# Minibinder replacements against a Strigomonadinae DUF1935 protein

The target is a DUF1935 domain-containing protein from Strigomonadinae.

Target sequence: MTIDEKKRKKGKKGKEEKNAAGEELQVASPPGFLYRLVNHSQGRWYFYNDTKDYVMVVTGYFGPKSLMTCLPPAKMWREMPSGLVLMELVVEPLKTVPMLEGEPKDGFDLRFNAVPVKEAGHLV

Starting binder sequence: MTKEEVKERVRERFGDDDAFNLKSLKIVEEVEVFGDPFVLDLVSDDGDTEVTVFYLSRDIGSLDFRRFYFNDDDDDDDAVVAISVSATRI

Computed backbone of the complex, before any changes:
């Protein structure tokens, strides 16, 4: 049934430093957005890469009690002895790609890496 | 791109897909780094559709998005959810 977020706790750990000459560059070229779309009743996750110039590599870390499976083309494996379920998905520019079906039980951690297309040839 | 433009972009791309209810999306979480949104979480009125939007600038080499559930008991719907976001610059 519904698991609603009642309150969030902020855990900002990121830090961004600007060099003196780089302030204009940080505004001039925003790369774009990655979208996670979830249908909760079906338990399905999709990612949409809304950039023209980046390949998005999505890595998922899920608790050992999670009941889920990856959907092609995502890859999945279990680390031992921890029992963690790991998934990896590569999302090409302007593509929507399914990742998984199921239910995370112990929460999850997603890591995103944006790789410029001209540097991404070895990932494909 | 503004928050309203983000909603519009999602509706333009996925609005005809019956798997998603995009008309009632509202922002339920926003996490900012350096004064800009890095993560927007939107949920439909019926709770069945969730869209999480990650802003990835050129200077961001990686972004970690973490969602925790503090209750391991499947029979308990009082779970506390926490969100943590961090970013690594290139």
């Amino acid at each position: 049934m519904t698991i609603d977020e009642k309150k969030r706790k902020k855990g900002k750990k990121g830090k961004e430093e600007k060099n003196a000459a780089g302030e204009e560059l940080q505004v001039a070229s925003p790369p774009g957005f990655l979208y996670r779309l979830v249908n909760h009743s079906q338990g399905r996750w999709y990612f949409y890469n809304d950039t023209k110039d980046y390949v998005m590599v999505v890595t998922g870390y899920f608790g050992p009690k999670s009941l889920m499976t990856c959907l092609p083309p995502a890859k999945m494996w279990r680390e031992m002895p921890s029992g963690l379920v790991l998934m990896e998905l590569v999302v090409e520019p302007l593509k929507t790609v399914p990742m998984l079906e199921g239910e995370p039980k112990d929460g999850f951690d997603l890591r995103f890496n944006a790789v410029p297309v001209k540097e991404a040839g070895h990932l494909v | 791109m503004t928050k309203e433009e983000v909603k519009e972009r999602v509706r333009e791309r996925f609005g005809d897909d019956d798997a998603f209810n995009l008309k009632s999306l509202k922002i339920v979480e926003e996490v900012e780094v350096f004064g800009d949104p890095f993560v927007l979480d939107l949920v439909s009125d019926d709770g069945d559709t969730e869209v999480t939007v990650f802003y990835l600038s050129r200077d961001i080499g990686s972004l970690d998005f973490r969602r925790f559930y503090f209750n391991d008991d499947d029979d308990d719907d009082d779970a506390v959810v926490a969100i943590s976001v961090s970013a690594t610059r290139i």

Every structure here is predicted, and every binding outcome is inferred from those predictions rather than measured.

## Trial 1: V10G and E50D

In our computational screen, V10G with E50D is predicted to weaken binding greatly. In the starting template, V10 in the binder's helix rests against target Y35, while E50 in strand 3 forms a salt bridge with target R36 and hydrogen bonds with V38 and H40. The variant yields no reliable complex. Glycine removes a hydrophobic side chain and can destabilize a helix, and aspartate has less reach than glutamate, so either could be responsible. The template is retained.

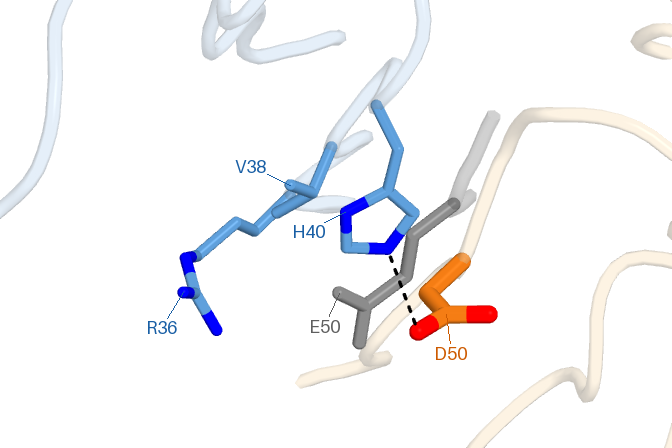
E50D near target R36, V38 and H40, with the old side chain in gray, the new one in orange and target residues in blue. Each close-up shows one of several predicted models, with close polar atoms joined by dashes; the discussion ignores those that don't recur across predictions.

## Trial 2: F34H, D48W and A82E

What F34H, D48W and A82E produce is weaker predicted binding. Binder positions 34 and 82 make no lasting target contact before or after. Loop residue D48 hydrogen-bonds to the side chain and backbone of target S41. Tryptophan keeps the backbone bond to target H40 and lies against H40 and S41, but gives up the S41 bonds as the binder shifts. That loss is a plausible cause, although it is not isolated. None of the replacements is kept.

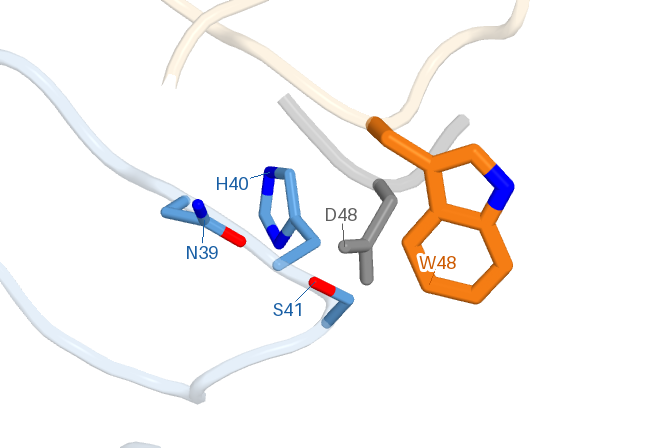
D48W beside target N39, H40 and S41.

## Trial 3: E30D, V81I and I83L

Per the model, E30D, V81I and I83L probably leave recognition of the target intact. Binder loop position 30 stays out of contact. In strand 5, I81 gains a backbone hydrogen bond to target R8, which valine only grazes, and L83 brushes the same residue. These conservative replacements appear too peripheral to matter, and the template stands.

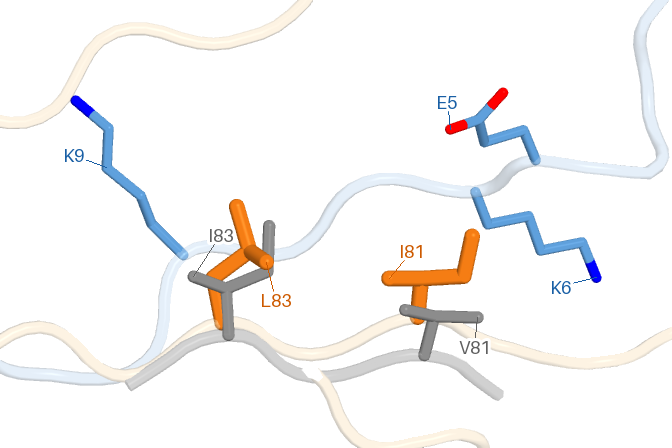
V81I and I83L with target E5, K6 and K9.

## Trial 4: V31L, G61L and S84G

In comparison to the template, the binder carrying V31L, G61L and S84G shows essentially no change in predicted affinity. Binder positions 31 and 84 remain clear of the target. In strand 4, G61 makes only glancing contact, whereas leucine packs against target Y54 and A114 and forms a backbone bond with A114. There is apparently room for a larger residue here, but the set brings no net benefit and is not adopted.

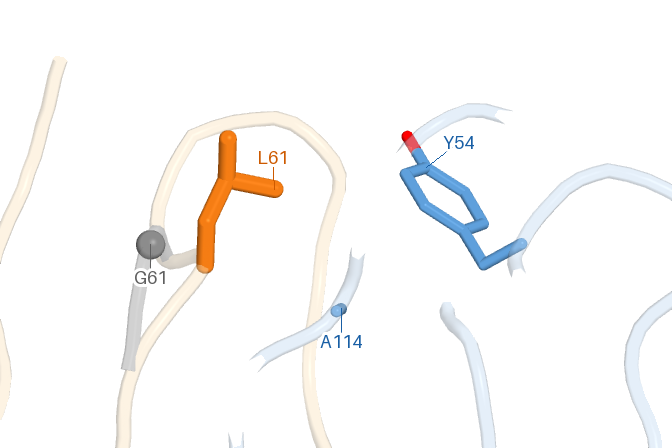
G61L near target Y54 and A114, with the old binder superimposed on the new pose.

## Trial 5: R9K

The R9K replacement is predicted to spare affinity for the target. Arginine at this position in the binder's helix forms a salt bridge with target D50, and lysine preserves it despite a shift in pose. A positive charge from either side chain seems sufficient. The template keeps R9.

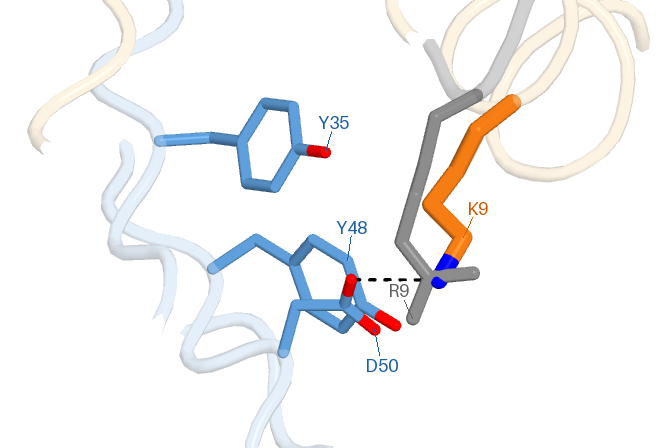
R9K with target Y35, Y48 and D50.

## Trial 6: F20M, V51I and D64P

In our screen, F20M, V51I and D64P together are predicted to weaken binding. Binder loop residue F20 lies against target L37 and Y46, contacts that methionine fails to hold in this variant. In strand 3, I51 touches target L37 as valine does. In strand 4, P64 still meets target R111 but loses the aspartate's salt bridge, and proline also suits a strand poorly. The individual contributions cannot be separated, and the template is unchanged.

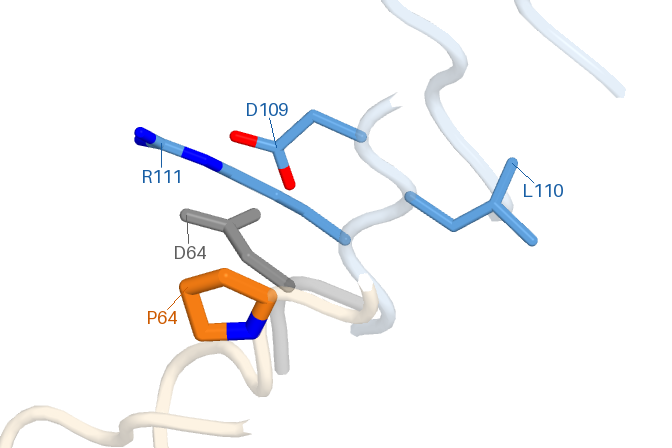
D64P near target D109, L110 and R111, with the old binder overlaid on the new pose.

## Trial 7: F14I and Y55M

What F14I and Y55M produce, where the target is concerned, is tighter predicted binding. At the end of the binder's helix, isoleucine keeps the phenylalanine's contacts with target L37 and Y48 and exchanges T96 for Y35. In strand 3, methionine keeps the tyrosine's contact with target F33 and exchanges P30 for L25. The pose shifts, and binder R13 gains a salt bridge with target D50. The slimmer side chains may let the helix and strand settle better onto this hydrophobic surface, though neither can be credited alone. Both enter the template.

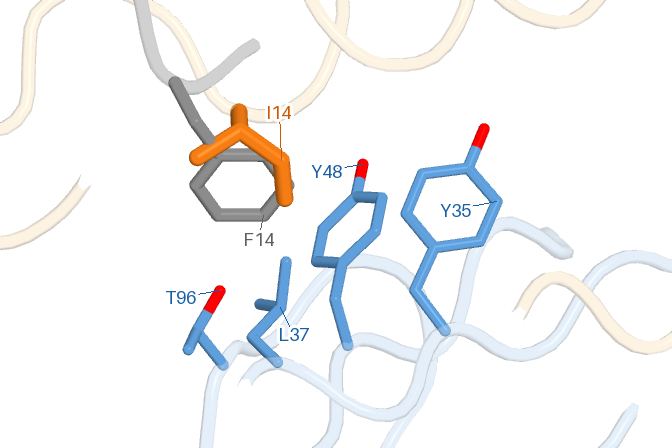
F14I among target Y35, L37, Y48 and T96, with the old binder superimposed on the new pose.

## Trial 8: V28A and V43R

Per the model, V28A and V43R probably leave target recognition as it is. Neither loop position 28 nor strand 2 position 43 of the binder holds a target contact before or after, which may explain why reduced bulk and added charge are tolerated. They are not carried forward.

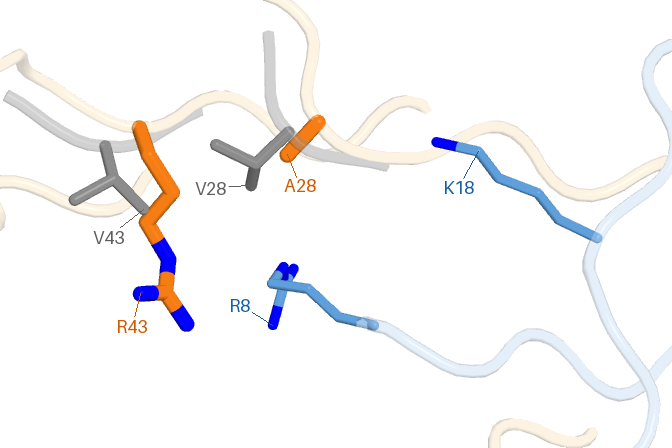
V28A and V43R with target R8 and K18.

## Trial 9: A19R, L56F and L63I

Compared with the template, the binder carrying A19R, L56F and L63I shows a gain in predicted affinity. In a binder loop, R19 retains the backbone bond to target N39 and adds packing against Y46. In strand 3, F56 stays paired with target G32 and trades contact with M56 for the rings of F33 and Y54. In strand 4, I63 engages target F112 as leucine does. The new packing against aromatic residues is a reasonable explanation, but no replacement is isolated. All three join the template.

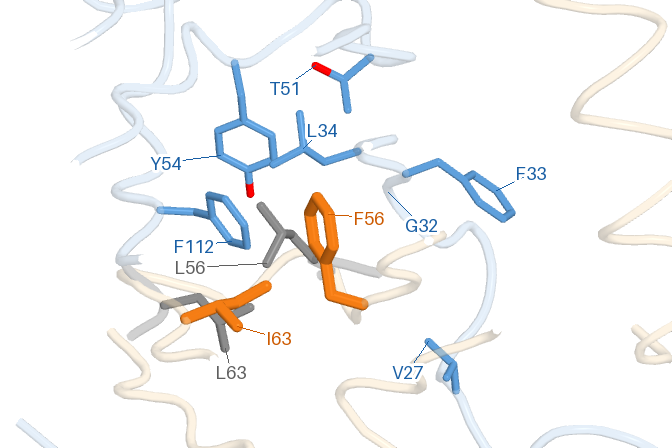
L56F and L63I near target G32, F33, Y54 and F112.

## Trial 10: I14L and F20L

The I14L and F20L pair severely compromises predicted affinity. Leucine at binder position 14 still touches target L37 and Y48 but loses Y35. Leucine at position 20 holds neither target L37 nor Y46, and neighboring binder R19 also leaves Y46. Both replacements preserve hydrophobicity, which suggests that this patch depends on shape and reach as well. The template retains I14 and F20.

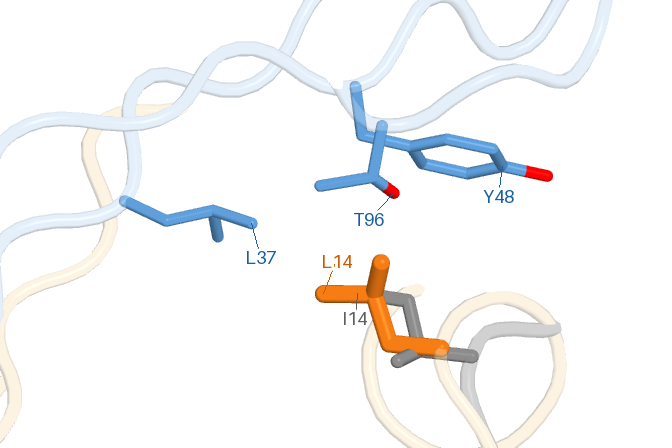
I14L near target L37, Y48 and T96, with the old binder overlaid on the new pose.

## Trial 11: F20M and D48N

In our computational screen, F20M with D48N is predicted to leave binding about the same. Binder M20 now keeps the phenylalanine's contacts with target L37 and Y46 and also reaches V38 and N39, so methionine need not disengage as it does in trial 6. Binder N48 preserves the hydrogen bonds to target H40 and S41, suggesting that this position needs a compact polar group more than a charge. The template is retained.

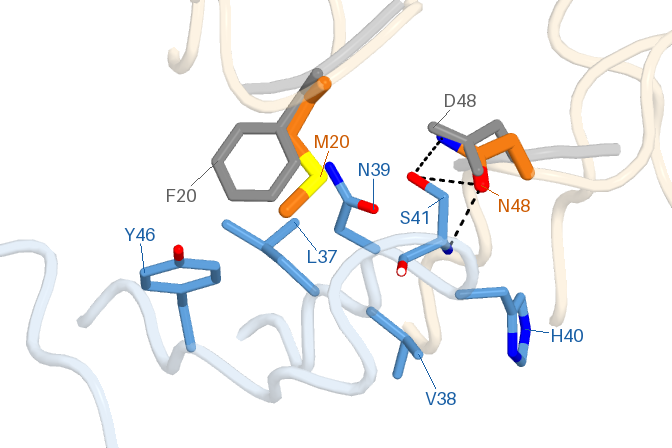
D48N and F20M along target L37, V38, N39, H40, S41 and Y46.

## Trial 12: R58H

What R58H produces is essentially unaltered predicted binding. In the binder loop after strand 3, R58 hydrogen-bonds to the backbone of target P30 and P31 and forms a salt bridge with D53. Histidine loses these and keeps only the backbone bond to target Y54. The arginine's interactions appear to add little, perhaps because water competes for them. R58 stays in the template.

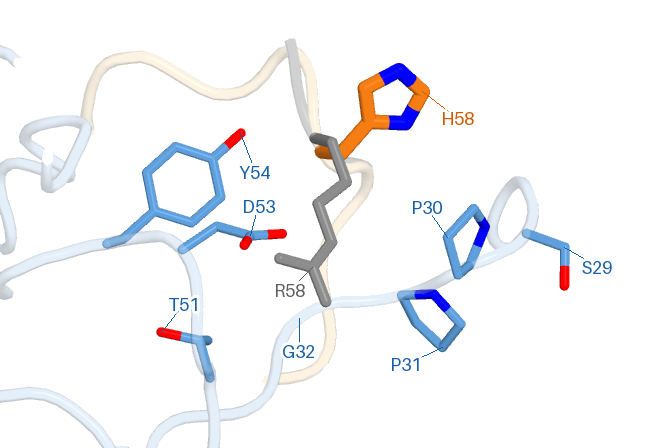
R58H near target P30, P31, D53 and Y54.

## Trial 13: F65Y

Per the model, F65Y probably enhances recognition of the target. Both rings, on the binder's strand 4, pack against target F108, and both residues form a backbone bond with L110. No new hydrogen bond to the target appears for the hydroxyl. Elsewhere, binder F34 moves from target K6 to L25, and binder R13 loses contact with target Y48. The gain belongs to this single replacement, but the contacts do not clearly explain it. Y65 enters the template.

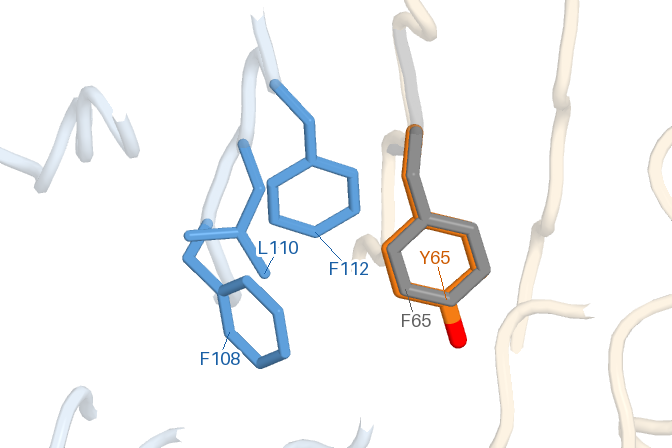
F65Y beside target F108, L110 and F112.

## Trial 14: K3F and F38L

Relative to the template, the binder carrying K3F and F38L shows a loss of predicted affinity. Binder helix residue K3 only skims target E23 and L25, and phenylalanine makes no stable contact there. In strand 2, F38 rests on target L25, a contact that leucine loses. Binder M1 and T2 also give up contacts with the target loop spanning G22 to L25. A looser hold on this loop may account for the result. Neither replacement is kept.

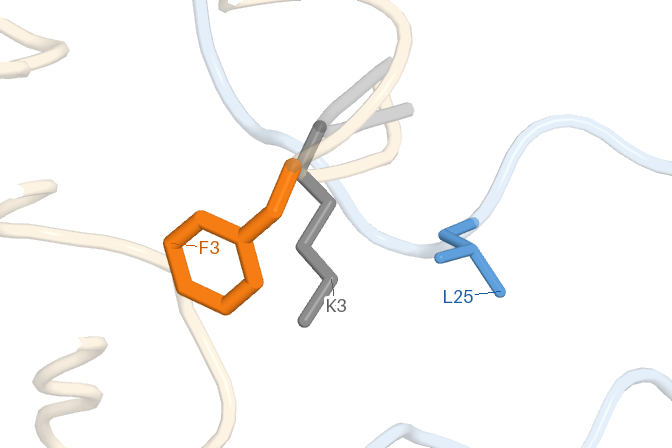
K3F near target L25.

## Trial 15: E29R, T49I and V80E

The combination of E29R, T49I and V80E is predicted to compromise affinity. Binder loop residue E29 lightly touches target K10, while arginine makes no steady contact and may be repelled by this lysine-rich segment. In strand 3, I49 gains packing against target N39, and binder position 80 remains out of contact. Binder F34 and D36 lose their contacts with target L25 and V27, respectively. The cause is uncertain, and the template stands.

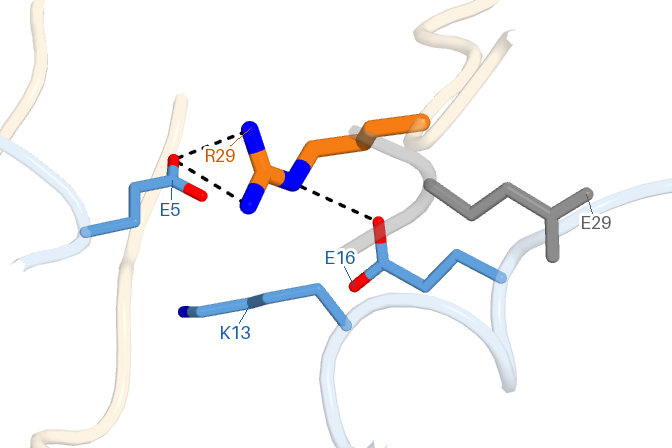
E29R with target E5, K13 and E16.

## Trial 16: F56K

In our screen, F56K is predicted to weaken binding sharply. Binder F56 sits against target G32, F33 and Y54, and with lysine no dependable complex is predicted. Leucine and phenylalanine both support a modelled complex, so the likely problem is placing a charge in a site suited to hydrophobic packing. The template keeps F56.

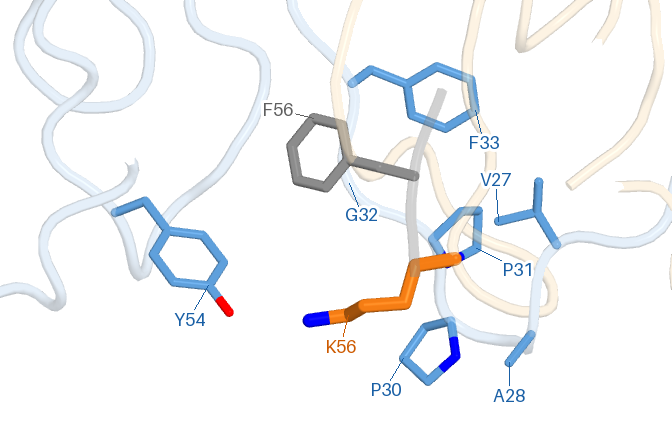
F56K near target G32, F33 and Y54, with the variant superimposed on the earlier design's pose.

## Trial 17: R13K and F20Y

What R13K and F20Y produce is weaker predicted binding. In the binder's helix, K13 keeps the salt bridge with target D50 and adds contact with Y48, while binder Y20 lies against target L37 and Y46 as phenylalanine does. Elsewhere, binder R9 loses a hydrogen bond to target Y35, and binder F34 leaves target L25. The contacts at the replaced positions do not explain the decline. Neither replacement is adopted.

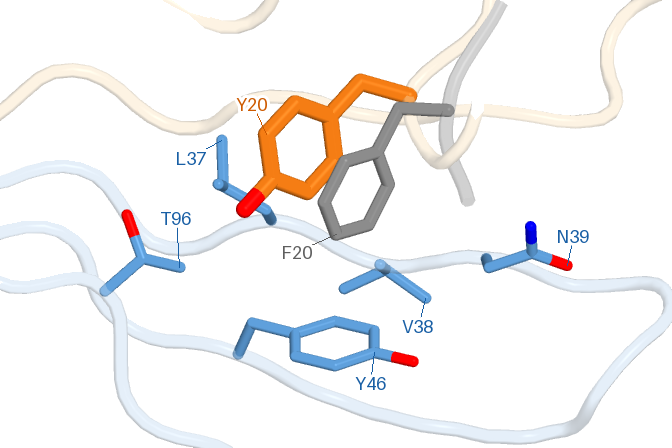
F20Y with target L37, V38, N39, Y46 and T96.

## Final design and target preferences

The best design carries F14I, A19R, Y55M, L56F, L63I and F65Y. It has a confidently modelled interface and is predicted to bind far better than the starting binder.

Final binder sequence: MTKEEVKERVRERIGDDDRFNLKSLKIVEEVEVFGDPFVLDLVSDDGDTEVTVFMFSRDIGSIDYRRFYFNDDDDDDDAVVAISVSATRI

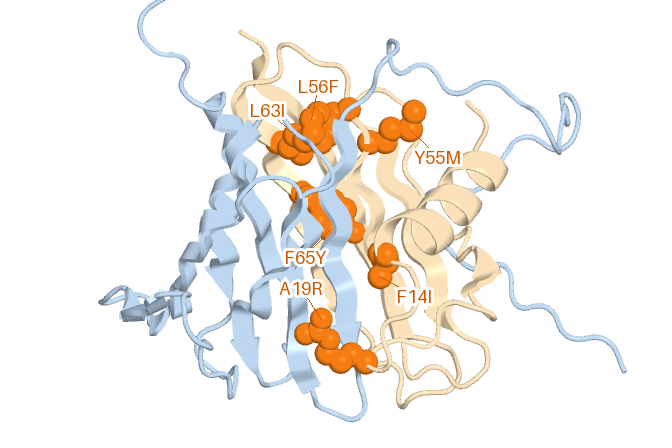
The final complex, with the target in pale blue, the binder in pale orange and side chains that differ from the start as orange spheres.

The predictions favor a binder that pairs backbone to backbone with two target strands: binder positions 48 to 56 along target H40 to G32, and positions 61 to 69 along target A114 to D106. On this framework they favor a hydrophobic residue at binder position 56, against target F33 and Y54, and tyrosine over phenylalanine at 65, against target F108. The best design also places M55 on target F33, F54 and I63 on target F112, and F38 on target L25.

The target patch of Y35, L37, Y46 and Y48 appears to reward close hydrophobic fit, supplied by binder V10, I14, R19 and F20, with methionine a possible alternative at 20. Around it, the favored designs keep positive charges at binder positions 9 and 13 for target D50, glutamate at 50 for target R36, a small hydrogen-bonding residue at 48 for target S41, and aspartate at 64 for target R111.

The predictions argue most directly against lysine at binder position 56, and strongly against the pairs V10G with E50D and I14L with F20L. Tryptophan at 48, proline at 64 and leucine at 38 also warrant caution, although each is tested only alongside other replacements.